The target is the proteinase inhibitor I42 chagasin domain-containing protein from Pseudomonas.

Target sequence: MTAEEKALEAPFLKEAVEGVLYVDQLKEYAHGQVVILSASLEDKITFKVWTTTGNNWSETKSAESAPSVMVFDIPADIFTKNMQPGAGANLQYSVKRGKQDLGESPATKIRLEK

Starting minibinder sequence: MSEAEARRLRYGLREWREEYRRFLRFAGQLIEMLRADLAAAEGGEGLEEVRRRGREILEAIRRYLRRLIADFEEIIQ

Modelled complex:
């Protein structure tokens, strides 16, 4: 099977195990990860998190090297605030090179547990 | 040893195992890209480009492994 080289891979959450984040295990941050297989040093990655309980967070960072894994420090309270049974989080990033949109990743869905 | 300590250690090792699997995927993707570049390479210029990318891949792998080792050290402290 051949995958296209320019397809964006879904992000990962370091603290998630088998798609589940146990929020009480977090310290100050959870860590969003973006695999960068190739990049221009002018590429900007915007990482977004939104929860089913109404929390939103985003951050933009420049790609500094490739290949690499970029890490985004996500405040833990994005996941813990208004926690309810059945809560979930979505993670997604987009890439720009100058003014050109290079696309959005697939979203990663995480179940939140206590 | 307390139950809380054992629980933290178990979660840490599970997290590490998943990171290790992500590393294997990362390294594998990079090697597959390099193999494809090699198959398409023509002449000395093409081969030199493959060698340059190989050195970049080596450094990316080294950096990731360094992080894996550091993470493991922190878990077993």
């Amino acid at each position: 099977m051949t995958a296209e080289e320019k397809a964006l891979e879904a992000p990962f959450l370091k603290e998630a195990v088998e798609g589940v984040l146990y929020v009480d295990q977090l310290k100050e941050y959870a860590h969003g990860q973006v695999v960068i297989l190739s990049a221009s040093l002018e590429d900007k990655i915007t990482f977004k998190v939104w929860t089913t309980t109404g929390n939103n967070w985003s951050e933009t960072k420049s790609a500094e090297s490739a290949p690499s894994v970029m890490v985004f420090d996500i405040p833990a309270d994005i996941f813990t605030k208004n926690m309810q049974p059945g809560a979930g989080a979505n993670l997604q990033y987009s890439v720009k090179r100058g003014k050109q949109d290079l696309g959005e990743s697939p979203a990663t869905k995480i179940r939140l547990e206590k | 040893m307390s139950e809380a300590e054992a629980r933290r250690l178990r979660y840490g090792l599970r997290e590490w195992r998943e990171e290790y699997r992500r590393f294997l995927r990362f390294a594998g993707q990079l090697i597959e890209m390099l193999r494809a570049d090699l198959a398409a390479a023509e002449g000395g210029e093409g081969l030199e480009e493959v060698r340059r990318r190989g050195r970049e891949i080596l450094e990316a792998i080294r950096r990731y492994l360094r992080r894996l080792i550091a993470d493991f050290e922190e878990i077993i402290q």

All structures and binding outcomes here are predictions from modeled complexes, not measurements.

## Variant 1: F26G and R63N

Do F26G and R63N compromise binding relative to the template, the best design so far and initially the starting sequence? Yes, they are predicted to compromise it severely.

In the binder's first helix, Phe26 lies against the target's Val35, Leu37, Pro67, Ser68 and Val69, while Arg63 in the second only grazes target Ser65 and Pro67. The variant has no reliable placement. Glycine removes a ring covering a hydrophobic patch and favors helices poorly, making it the likelier culprit, though neither mutation is tested alone.

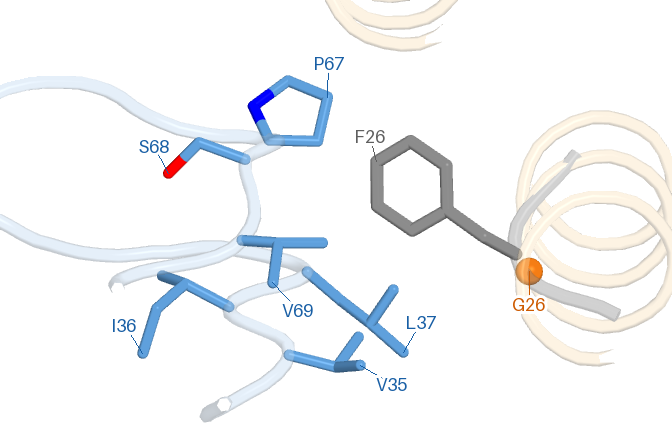
F26G laid onto the template's pose, with the old side chain gray, the new residue orange, and target Val35, Leu37, Pro67 and Val69 blue. Dashes in these pictures mark polar contacts in a single prediction; only those that persist from model to model count as bonds in the text.

## Variant 2: R22D

How would R22D change the interaction with the target? It is predicted to weaken it greatly.

The binder's Arg22, in the first helix, rests against target Phe12 and hydrogen-bonds to target Gln33. With aspartate, no convincing complex emerges. A short, negative side chain probably lacks the reach and charge to suit a site that includes several glutamates.

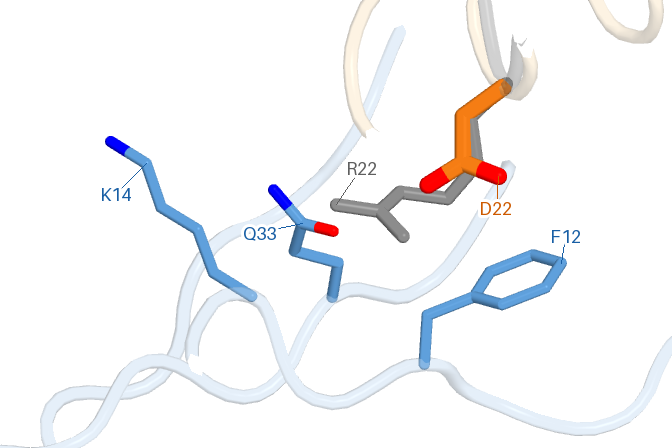
R22D overlaid on the template's pose, beside target Phe12, Lys14 and Gln33.

## Variant 3: Y64P

Does Y64P strengthen binding to the target? No, predicted binding gets much weaker.

The binder's Tyr64 leans on target Val69, and the proline variant cannot be placed with confidence. Besides removing the aromatic ring, proline lacks a backbone amide hydrogen and probably distorts the second helix.

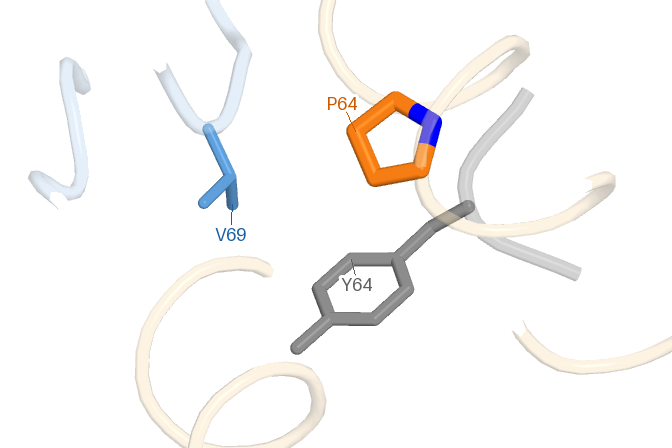
Y64P overlaid on the template's pose, beside target Val69.

## Variant 4: Y11R

Does Y11R disrupt the binder's association with the target? Yes, modeled association is weakened.

Tyr11, early in the binder's first helix, sits against target Gln25. Arginine keeps that contact and adds a hydrogen bond to the same residue, so the contacts do not explain the loss. An uncharged ring may suit this spot better.

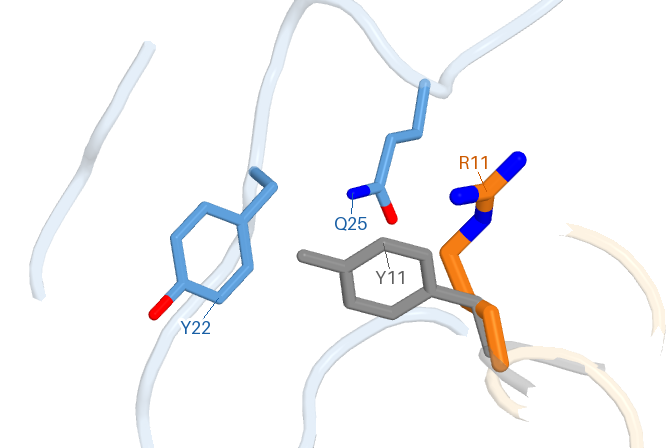
Y11R with target Tyr22 and Gln25.

## Variant 5: E18L and R22Q

How does the variant with E18L and R22Q bind compared with the template? It is predicted to bind far more weakly.

The binder's Glu18, in the first helix, touches target Val17 and hydrogen-bonds to the backbone of target Glu18, despite their like charges. Leucine keeps only the Val17 contact. Binder Gln22 preserves arginine's contacts with target Phe12 and Gln33 but lacks its charge. The lost backbone bond, the lost positive charge or both could be responsible.

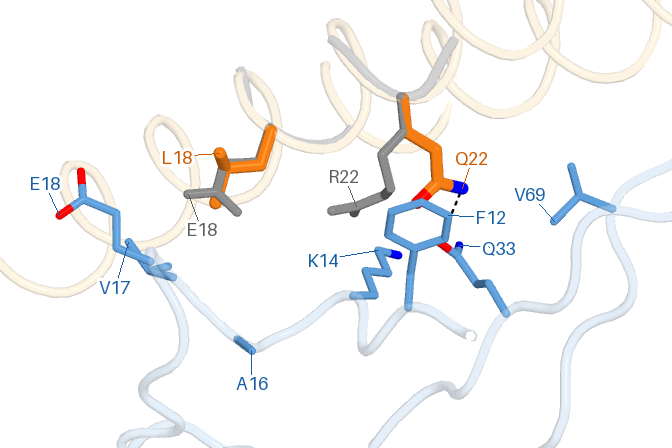
E18L and R22Q with target Phe12, Val17, Glu18 and Gln33.

## Variant 6: R22W and Y64L

What would you expect from applying R22W and Y64L to the binder? Expect weaker binding.

Binder Trp22 spreads over target Phe12, Gln33, Val35 and Val69 but loses arginine's hydrogen bond, while Leu64 keeps tyrosine's contact with target Val69. Elsewhere, binder Glu19 trades its bond to target Gln33 for contact with Phe12 and Lys14, and binder Phe26 and Gln29 lose touch with target Pro67 and Leu37, respectively. The bulky ring may unsettle its neighbors, although Y64L could contribute.

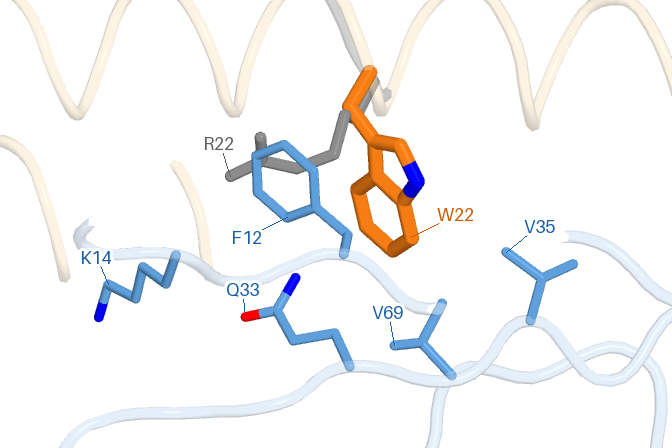
R22W with target Phe12, Gln33, Val35 and Val69.

## Variant 7: E56I

Does E56I compromise binding relative to the template? Yes, the predicted loss is large.

Glu56, in the binder's second helix, only brushes target Ala66 and Pro67, yet isoleucine leaves no dependable binding arrangement. Such faint contacts do not account for the result.

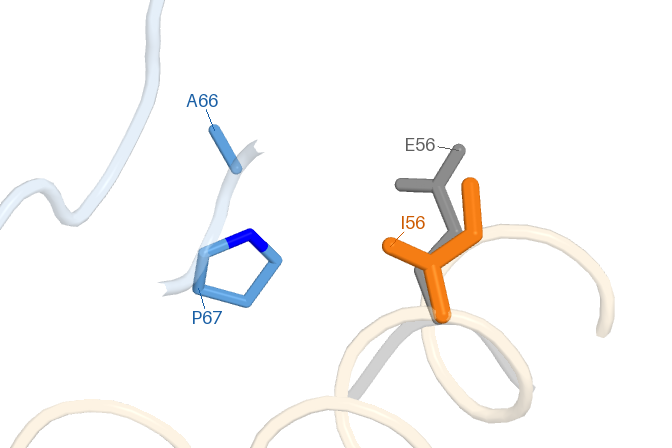
E56I overlaid on the template's pose, near target Ala66 and Pro67.

## Variant 8: E18I and R63Y

How would E18I and R63Y change the interaction? They would be expected to weaken it sharply.

The variant's position on the target is uncertain. Isoleucine cannot reproduce the hydrogen bond from binder Glu18 to the target backbone, and tyrosine puts a rigid ring where binder Arg63 skims target Ser65 and Pro67. Either change might be the cause.

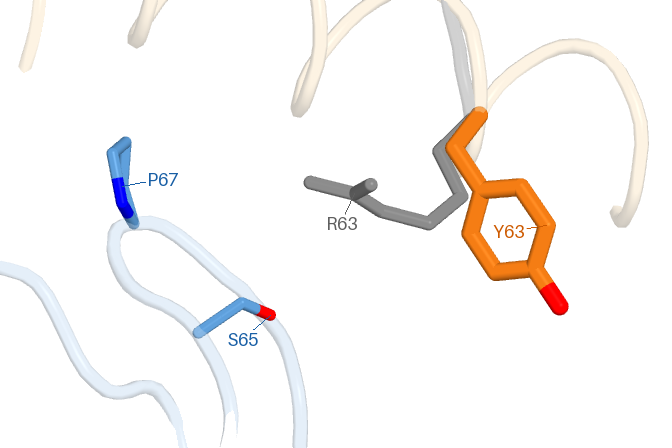
R63Y overlaid on the template's pose, near target Ser65 and Pro67.

## Variant 9: Y11F

Does Y11F strengthen binding? No, predicted binding stays about the same.

Binder Phe11 retains tyrosine's contact with target Gln25 and also meets target Val17 and Tyr22. Taken with Y11R, this suggests that the ring matters more than the hydroxyl. The starting sequence remains the template.

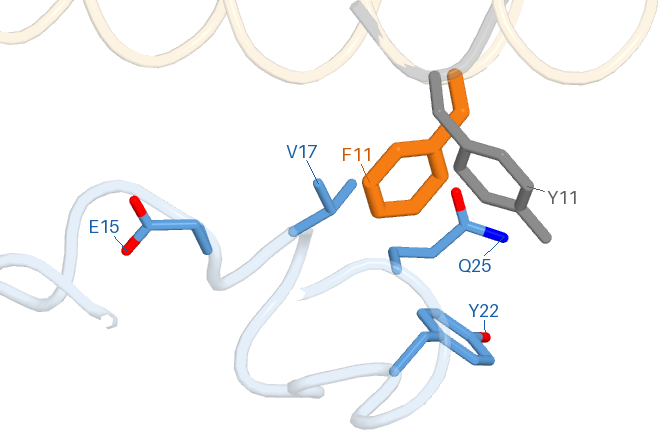
Y11F with target Val17, Tyr22 and Gln25.

## Variant 10: E18Y and M33V

Do E18Y and M33V disrupt association with the target? Yes, they are predicted to impair it.

Binder Tyr18 still touches target Val17, and both contacts and hydrogen-bonds to target Glu18, replacing the original backbone bond. Binder Arg22 gains a bond to the backbone of target Lys14. Farther along the first helix, Met33 reaches target Leu37, whereas the shorter valine makes no lasting contact. That lost hydrophobic packing may matter, but the mutations' effects cannot be separated.

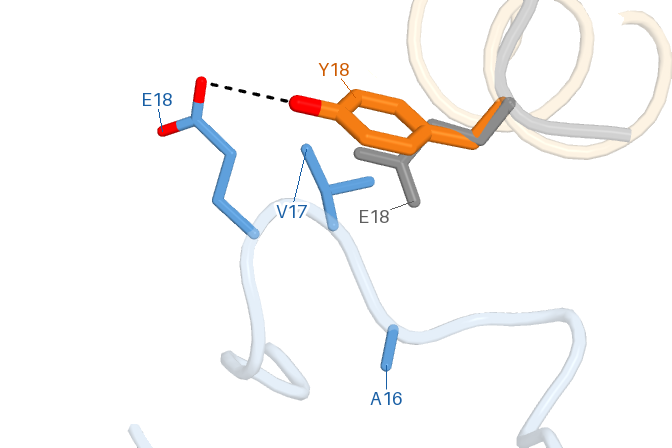
E18Y with target Ala16, Val17 and Glu18.

## Variant 11: E56D and I57Y

How does the variant with E56D and I57Y bind compared with the template? It is predicted to bind more tightly.

In the binder's second helix, Ile57 scarcely reaches target Pro67, but tyrosine settles against it. Binder Asp56 gives up glutamate's faint contacts with target Ala66 and Pro67. Aromatic rings pair well with proline, so Tyr57 plausibly helps, though it is not tested alone. Both mutations enter the template.

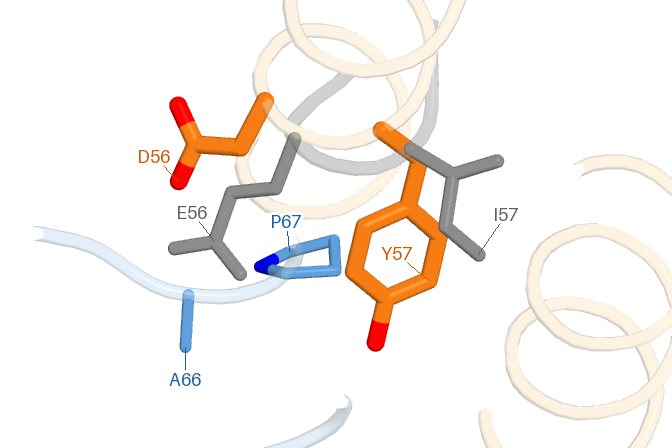
I57Y and E56D with target Ala66 and Pro67.

## Variant 12: R22M

What would you expect if R22M were tested against the target? Expect much weaker binding.

The variant yields no trustworthy complex. Methionine is long and flexible enough that it might cover target Phe12, but it offers neither the charge of binder Arg22 nor its hydrogen bond to target Gln33. Nonpolar bulk alone appears insufficient.

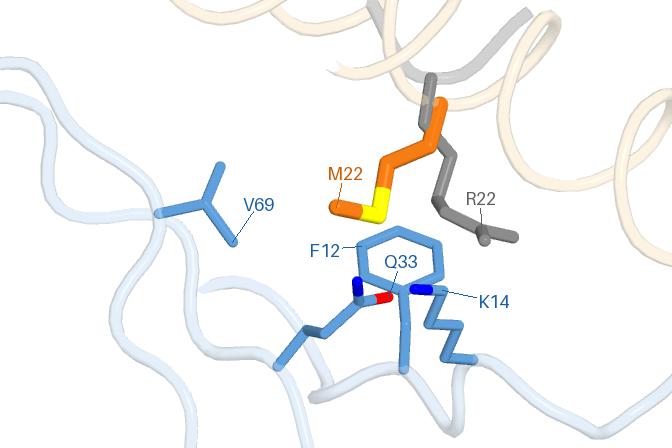
R22M with target Phe12, Lys14, Gln33 and Val69.

## Variant 13: Y11R and E19R

Do Y11R and E19R compromise binding relative to the template? Yes, computed binding suffers badly.

In this template, binder Tyr11 lies against target Val17 and Tyr22 and hydrogen-bonds to the backbone of target Glu15. Binder Glu19, also in the first helix, bonds to target Gln33. Neither arginine holds a stable contact, and the binder sits differently. Y11R is already unfavorable on the earlier template, and Arg19 may add repulsion from target Lys14.

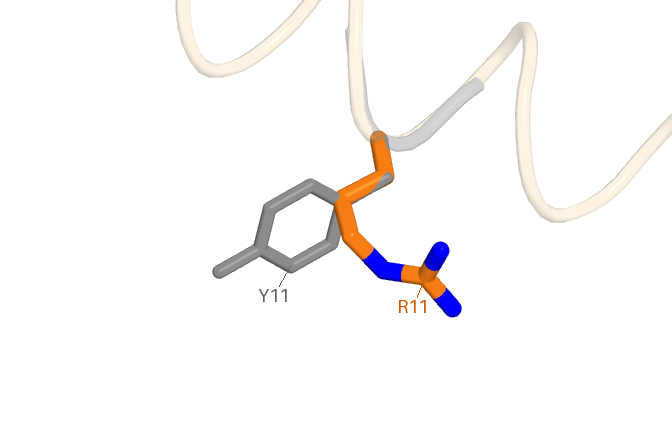
Y11R with the template laid onto the variant's pose and no target residue near enough to draw.

## Variant 14: E15A and D56E

How would E15A and D56E change the interaction? They are predicted to strengthen it.

The binder's Glu15, in the first helix, presses against target Glu15 and Val17, whereas alanine only skims the target loop from Lys14 to Val17. Binder position 56 has no persistent contact with either side chain. Binder Arg8 gains a hydrogen bond to the backbone of target Gln25, while Arg22 loses its bond to target Gln33. Relief of crowding or repulsion at position 15 is plausible, but not isolated here. Both mutations are carried forward, restoring Glu56.

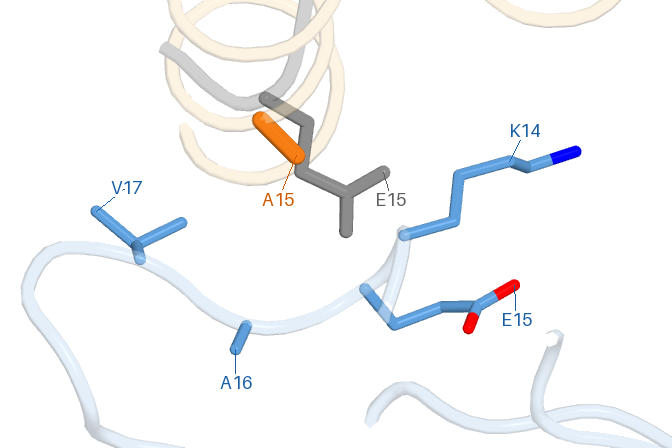
E15A with target Lys14, Glu15, Ala16 and Val17.

## Variant 15: R14K

Does R14K strengthen binding? No, modeled binding is roughly unchanged.

At this position in the binder's first helix, arginine and lysine both rest against target Val17, probably through their hydrocarbon stems. Binder Arg8 loses its bond to target Gln25, and binder Arg25 its salt bridge with target Glu9, without evident cost. The template keeps Arg14.

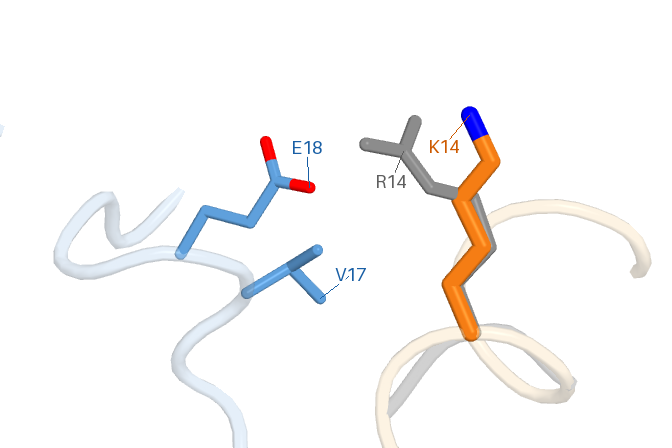
R14K with target Val17 and Glu18.

## Variant 16: R22K

Does R22K disrupt association with the target? No, predicted association is essentially unaffected.

Binder Lys22 keeps arginine's contact with target Phe12 and regains the hydrogen bond to target Gln33. Every variant with a neutral or acidic residue here fares worse, which suggests that a long, positive side chain is what counts. Arg22 stays in the template.

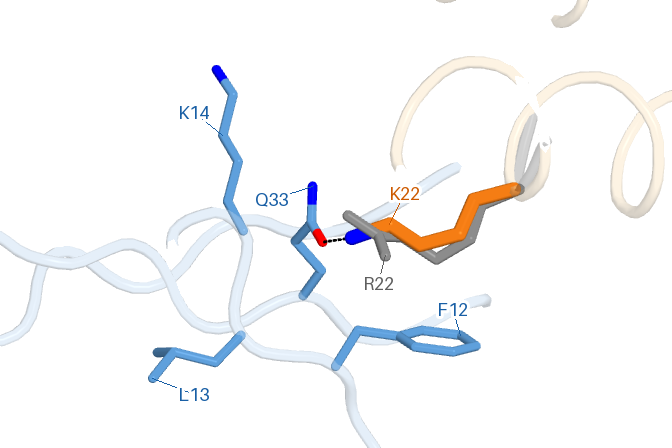
R22K with target Phe12, Lys14 and Gln33.

## Variant 17: E19D

How does the E19D variant bind compared with the template? It is computed to bind more tightly.

Binder Asp19 hydrogen-bonds to target Gln33, as glutamate does. Around it, binder Arg22 recovers its own bond to Gln33 and binder Ala15 makes firmer contact with target Glu15, although Arg8 loses its bond to target Gln25. The shorter acid may let this stretch of helix fit more snugly. E19D joins the template.

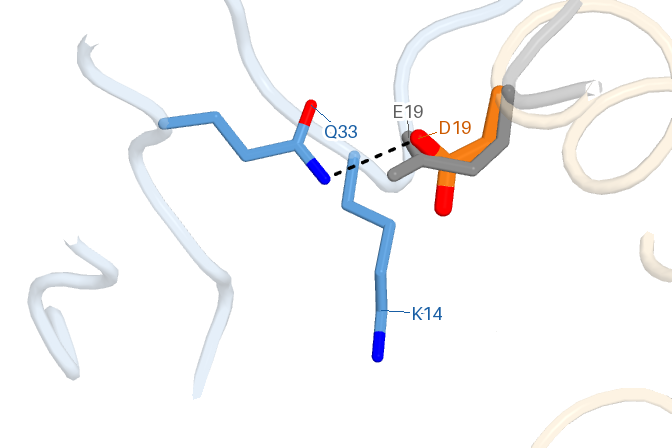
E19D with target Lys14 and Gln33.

## Variant 18: A15Q

What would you expect from applying A15Q to the binder? Expect binding to weaken.

Binder Gln15 keeps alanine's contact with target Glu15, adds a hydrogen bond to its backbone and reaches target Val17. These gains do not explain the decline. Since glutamine is uncharged, the result suggests that small size matters here, beyond avoiding a negative charge. The template retains Ala15.

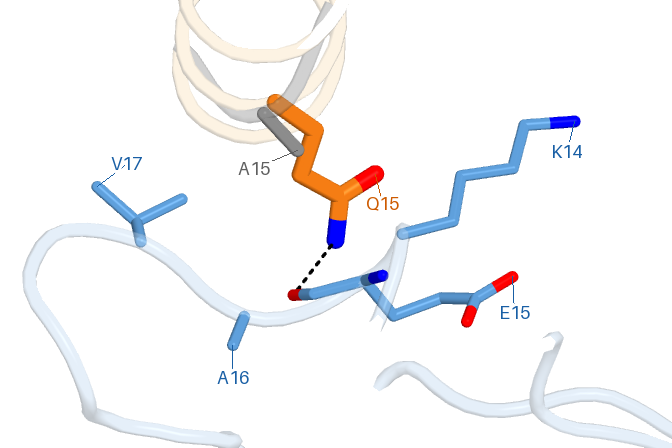
A15Q with target Lys14, Glu15, Ala16 and Val17.

## The best design

Variant 17 is the best overall, with far stronger predicted binding than the starting design. It differs from that design by E15A, E19D and I57Y.

Final sequence: MSEAEARRLRYGLRAWREDYRRFLRFAGQLIEMLRADLAAAEGGEGLEEVRRRGREYLEAIRRYLRRLIADFEEIIQ

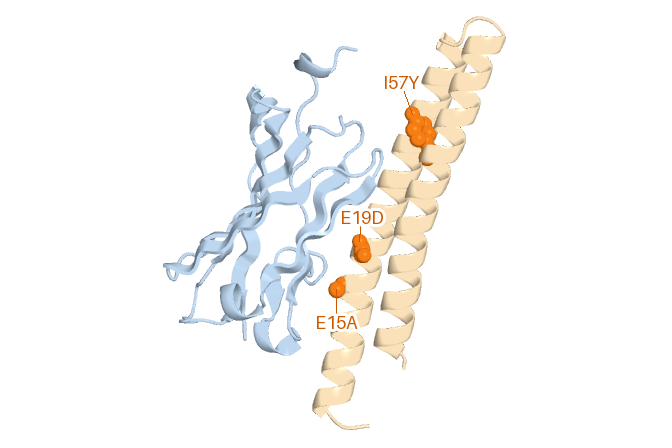
The whole final complex, with the target pale blue, the binder pale orange, and the side chains from E15A, E19D and I57Y as orange spheres.

## What this target wants

The predictions favor a binder that covers the target's hydrophobic patch of Val35, Leu37, Pro67 and Val69. Binder Phe26 spans it, supported by Leu30, Met33, Ala60 and Tyr64, and an aromatic residue at position 57 appears to suit target Pro67.

Along the binder's first helix, they favor an aromatic ring at position 11, a small residue at 15, and aspartate at 19 facing target Gln33. Position 22 does best with arginine or lysine against target Phe12, and either also serves at 14. Glutamate is the safest choice at 18, although its replacements are only tested alongside other mutations. In the final model, binder Arg25, Asp71 and Glu74 also form salt bridges with target Glu9, Lys14 and Lys27, respectively, but these positions are never mutated.

The predictions argue against removing the binder's positive charge at 22, or placing arginine at 11, glutamine at 15, isoleucine at 56 or proline at 64. Glycine at 26 and arginine at 19 are suspect on the evidence of paired mutations. Added contacts alone are a poor guide, since several variants gain a hydrogen bond and still lose predicted affinity.